# Substitutions in a minibinder against ribosomal RNA large subunit methyltransferase H

Our target was ribosomal RNA large subunit methyltransferase H from *Syntrophobacter fumaroxidans*.

Target sequence: MQIHLVFVGKTVFPDVETGIERYVSRLNHYLPTRIHYVKAEKIPPRGMESAVLEKECERILKLIGGKSNQLIVWDRTGKHLDSLEFARVLERLSNGGTGAVWMIIGGPLGISRELRDRANLVLALSEMTFPHDLARLIVAEQLYRAFTIIRGEPYHK

Starting binder sequence: GHKEAFEALESLYLELIALAKKKDPDLAEDAEDNLSLFRRAYKQFQEKGIDTEEEKEQFRDMIDYALEMYEEIYEALQ

Every structure and binding outcome here came from computation, and none was measured.

## S to D at position 36, Q to H at position 44

We began with two substitutions in the binder's second helix. S36 had hydrogen-bonded to target K55, while Q44 had rested on target A51 and hydrogen-bonded to its backbone and to target E54.

Predicted binding was stronger, and this mutant became the parent sequence. D36 formed a salt bridge with target K55, despite lying near target E58. H44 lay against target S50 and A51 and kept the bond to E54. The new charge pair plausibly helped, but neither substitution was tested alone.

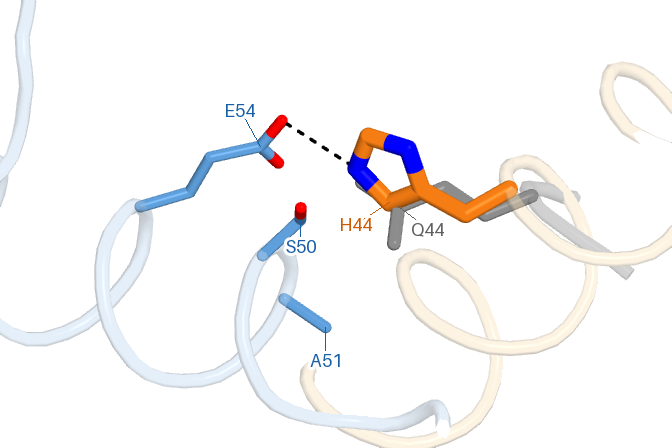
Q to H at position 44, with the old side chain in gray, the new one in orange, and target S50, A51 and E54 in blue. Here and below, any dashes link polar atoms that lie close in one sampled model; a bond that most other predictions lack is treated as absent in the text.

## R to Y at position 40, M to L at position 62

Binder R40 had touched target A51 and K55 and formed salt bridges with E54 and E58. M62, in the binder's third helix, had leaned on target M48.

This mutant was predicted to bind far more weakly and was set aside. It could not be placed reliably on the target, so we had no contacts to explain the loss.

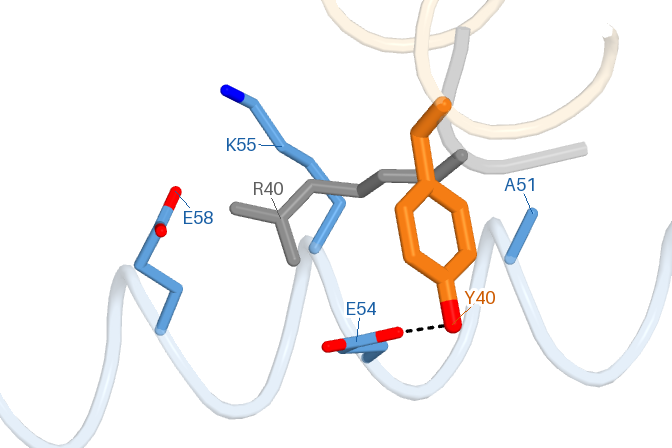
R to Y at position 40, beside target A51, E54, K55 and E58.

## R to I at position 40

Here R40 changed alone. Although it had paired with two target glutamates, its positive charge had also sat close to that of target K55.

The substitution was computed to be slightly favorable and was carried forward. I40 nestled against target A51 and E54, and binder H44 gained a hydrogen bond to target S50. Compact nonpolar packing and relief from repulsion may have just outweighed the lost salt bridges.

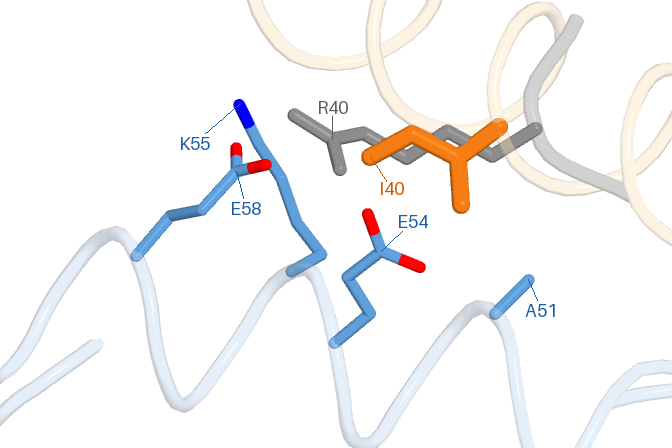
R to I at position 40, with target A51, E54, K55 and E58.

## I to S at position 40

Next, a small polar side chain replaced the isoleucine that had covered target A51 and E54.

Predicted binding was weaker, so I40 stayed. S40 hydrogen-bonded to target E54 but gave up the packing, and binder D33 lost its salt bridges to target K39 and R59. The hydrogen bond apparently could not repay those losses.

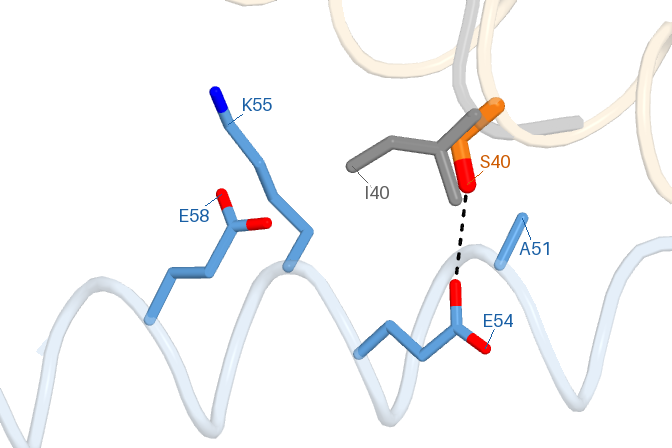
I to S at position 40, near target A51, E54, K55 and E58.

## I to Y at position 40

What about an aromatic ring where I40 had met target A51 and E54?

Tyrosine was predicted to destabilize the complex greatly, and the parent sequence stood. Y40 touched target E54, K55 and E58 and hydrogen-bonded to E58, but left A51. Meanwhile, binder D33 lost its bridges to target K39 and K55. The bulky ring may have made its own contacts at the expense of the fit nearby.

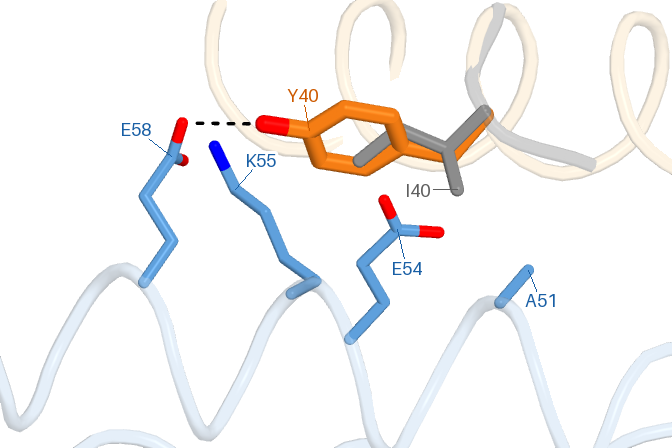
I to Y at position 40, alongside target A51, E54, K55 and E58.

## D to W at position 36, Y to M at position 65

Binder D36 had paired with target K55, and Y65, in the third helix, had lain against target P45 and M48.

The pair was computed to be highly unfavorable and was dropped. No trustworthy bound arrangement emerged. Removing either the charge pair or the aromatic surface could have mattered.

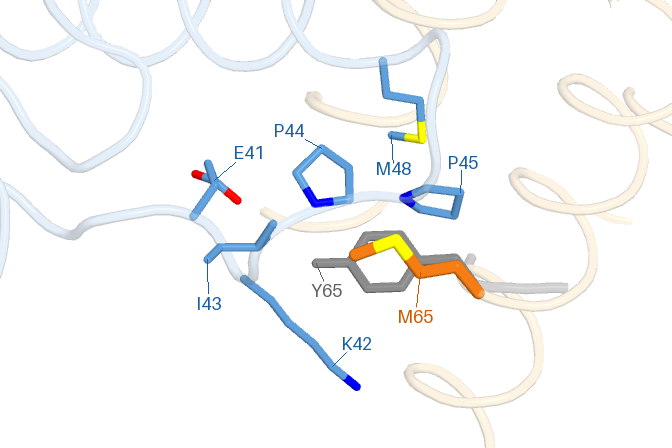
Y to M at position 65, with target E41 through P45 and M48.

## I to S at position 40, Q to E at position 46

Both substitutions fell in the binder's second helix, where I40 had touched target A51 and E54 and Q46 had made no lasting contact with the target.

The mutant was predicted to bind more weakly and was not kept. Binder E46 found no steady partner either. S40 again bonded to target E54, while binder D33 lost target K39 and R59. The resemblance to serine alone suggested that position 40 was responsible.

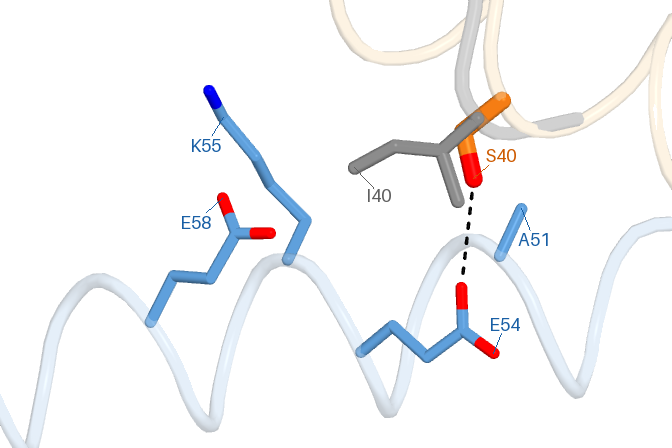
I to S at position 40, facing target A51, E54, K55 and E58.

## I to S at position 40, Q to E at position 58

This mutant changed I40, which had rested on target A51 and E54, along with Q58, a third-helix residue that had touched target R46.

Predicted binding was again weaker, leaving the parent sequence unchanged. Binder E58 touched target R46 without forming a salt bridge. S40 bonded to target E54 and binder D33 lost the same two bridges, so serine remained the likely cause.

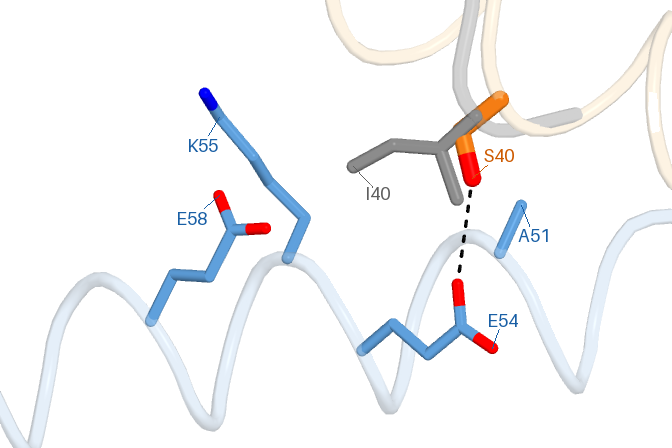
I to S at position 40, shown with target A51, E54, K55 and E58.

## D to Y at position 33, H to Y at position 44

Binder D33, in the second helix, had bridged target K39, K55 and R59 while lying near E41. Binder H44 had both packed and hydrogen-bonded with target S50, A51 and E54.

Together the tyrosines were predicted to destabilize the complex, and neither was retained. Y33 hydrogen-bonded to target E41 and touched K55 and R59, but had no charge to pair with them. Y44 kept the hydrogen bond to target E54 and lost those to S50 and the A51 backbone. Either set of losses could have been responsible.

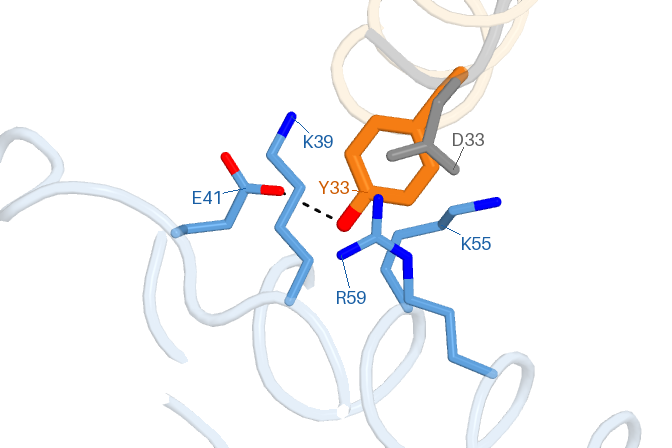
D to Y at position 33, among target K39, E41, K55 and R59.

## Q to D at position 58, M to F at position 62

In the binder's third helix, Q58 had leaned on target R46, and M62 on target M48.

This mutant was predicted to bind more tightly and became the parent sequence. D58 formed a salt bridge with target R46 and touched G47, while F62 sat against M48. Binder A41 and F45 also gained contacts, with target M48 and G47 respectively. The charge pair and a snugger fit around M48 may both have contributed, though we could not separate them.

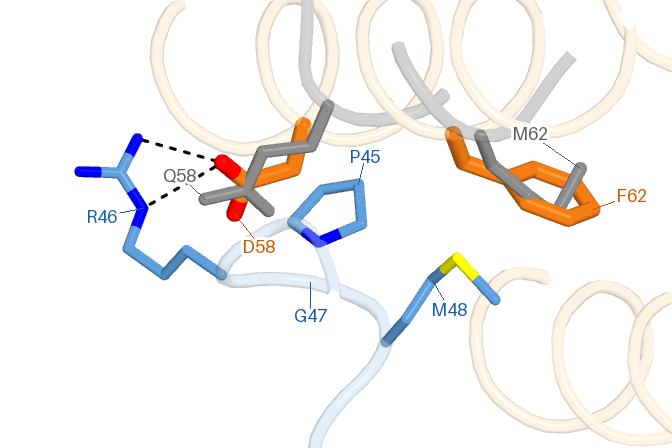
Q to D at position 58 and M to F at position 62, with target P45, R46, G47 and M48.

## Y to M at position 65

Now Y65 changed alone, exchanging the ring that had covered target P45 and M48 for a flexible chain.

Predicted binding was far weaker, so tyrosine stayed. M65 still reached both partners, but binder F38 lost target M48, and binder F45 and D58 lost target G47. The broad, rigid ring may have held this stretch of the target in place for other binder residues.

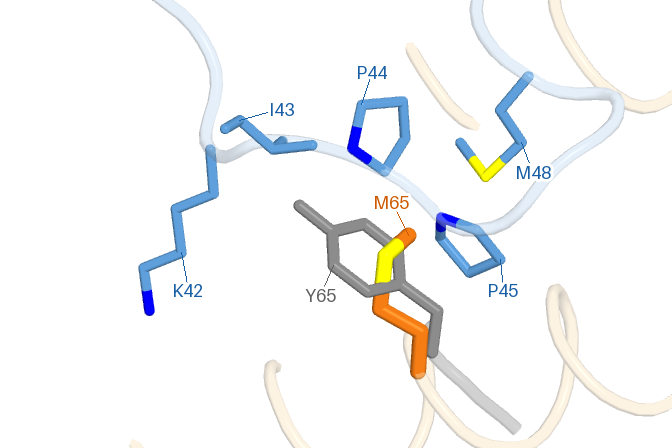
Y to M at position 65, beside target K42 through P45 and M48.

## H to Q at position 44, D to M at position 58

Binder H44 had hydrogen-bonded to target S50, E54 and the A51 backbone. Binder D58 had paired with target R46 and touched G47.

The combination was computed to be unfavorable and was discarded. Q44 kept those hydrogen bonds except the one to target S50, and M58 touched target R46 without a salt bridge or the G47 contact. The lost polar interactions probably mattered, though their shares were unclear.

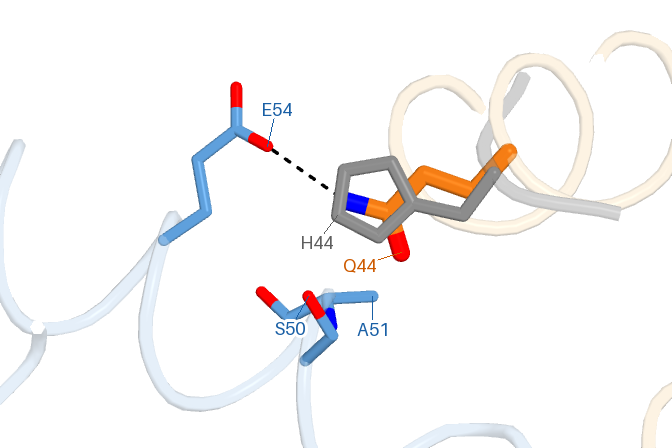
H to Q at position 44, near target S50, A51 and E54.

## D to Q at position 33, I to E at position 40

Binder D33 had bridged target K39, K55 and R59, while I40 in this parent sequence had touched target A51, E54 and K55.

The mutant was predicted to bind much more weakly and went no further. Its placement was too uncertain to read contacts from. Conceivably, it suffered from losing an acid beside the target's basic cluster while adding one near target E54 and E58.

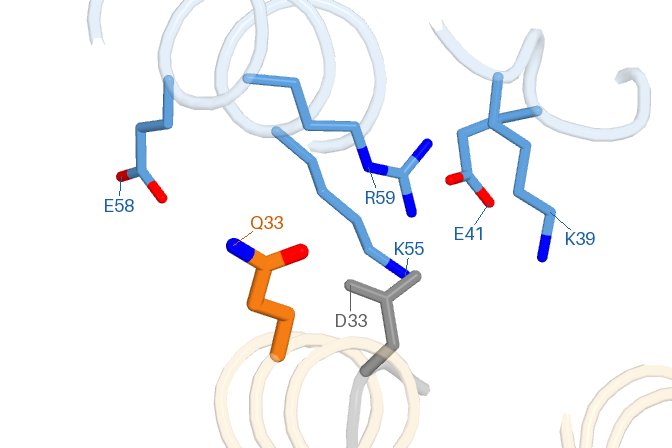
D to Q at position 33, with target K39, E41, K55, E58 and R59.

## I to S at position 40, alongside D58 and F62

With binder D58 and F62 in place, serine replaced the I40 that had lain against target A51, E54 and K55.

This substitution was predicted to destabilize the complex severely, and I40 remained. S40 only grazed target A51 and E54. Binder D33 lost its bridges to target K39 and K55, although binder D30 picked up K39. Again, serine seemed too small to support the local fit.

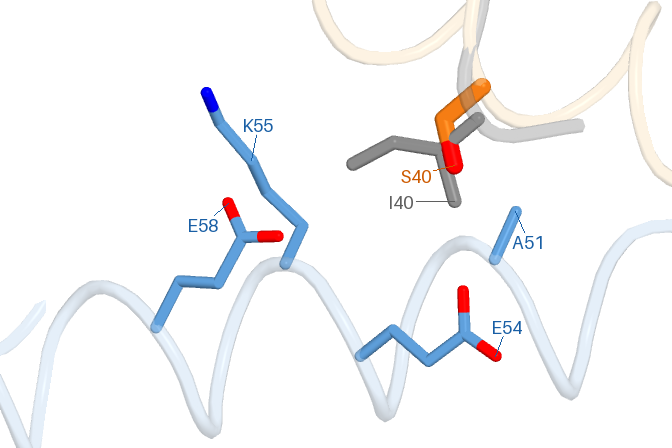
I to S at position 40, opposite target A51, E54, K55 and E58.

## The final design and what the predictions favored

The best design carried S to D at position 36, R to I at position 40, Q to H at position 44, Q to D at position 58 and M to F at position 62. Its predicted binding was far stronger than that of the starting binder, with moderate confidence in the modelled interface.

Final binder sequence: GHKEAFEALESLYLELIALAKKKDPDLAEDAEDNLDLFRIAYKHFQEKGIDTEEEKEDFRDFIDYALEMYEEIYEALQ

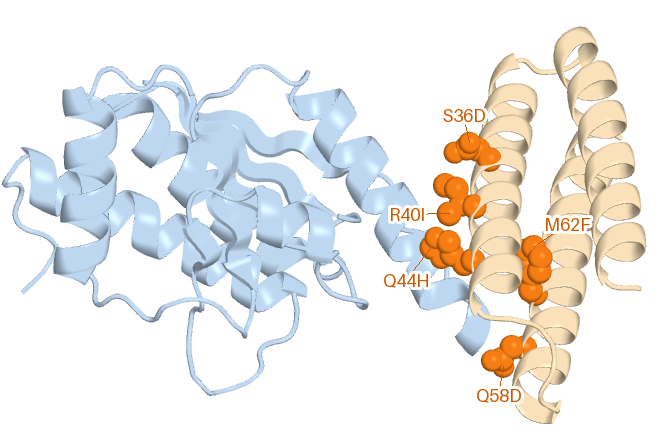
The whole final complex, with the target in pale blue, the binder in pale orange and side chains that differ from the start as orange spheres.

So what did this target want? Along the binder's second helix, the predictions favored acids at positions 33 and 36, facing the cluster of target K39, K55 and R59. They favored a medium-sized nonpolar side chain at 40, where isoleucine narrowly beat arginine, and a hydrogen-bonding histidine at 44. In the third helix, they favored aspartate at 58 for target R46 and aromatic rings at 62 and 65 around target M48. Only positions 40 and 65 were changed alone, so the other preferences rested on paired substitutions.

Binder L37, F38, A41 and F45 completed the packing around target G47 and M48, while binder E54 and E72 paired with target R46 and K42 respectively, though none of these was varied. The predictions argued against serine or tyrosine at 40, methionine at 65, and combinations that removed the acids at 33, 36 or 58.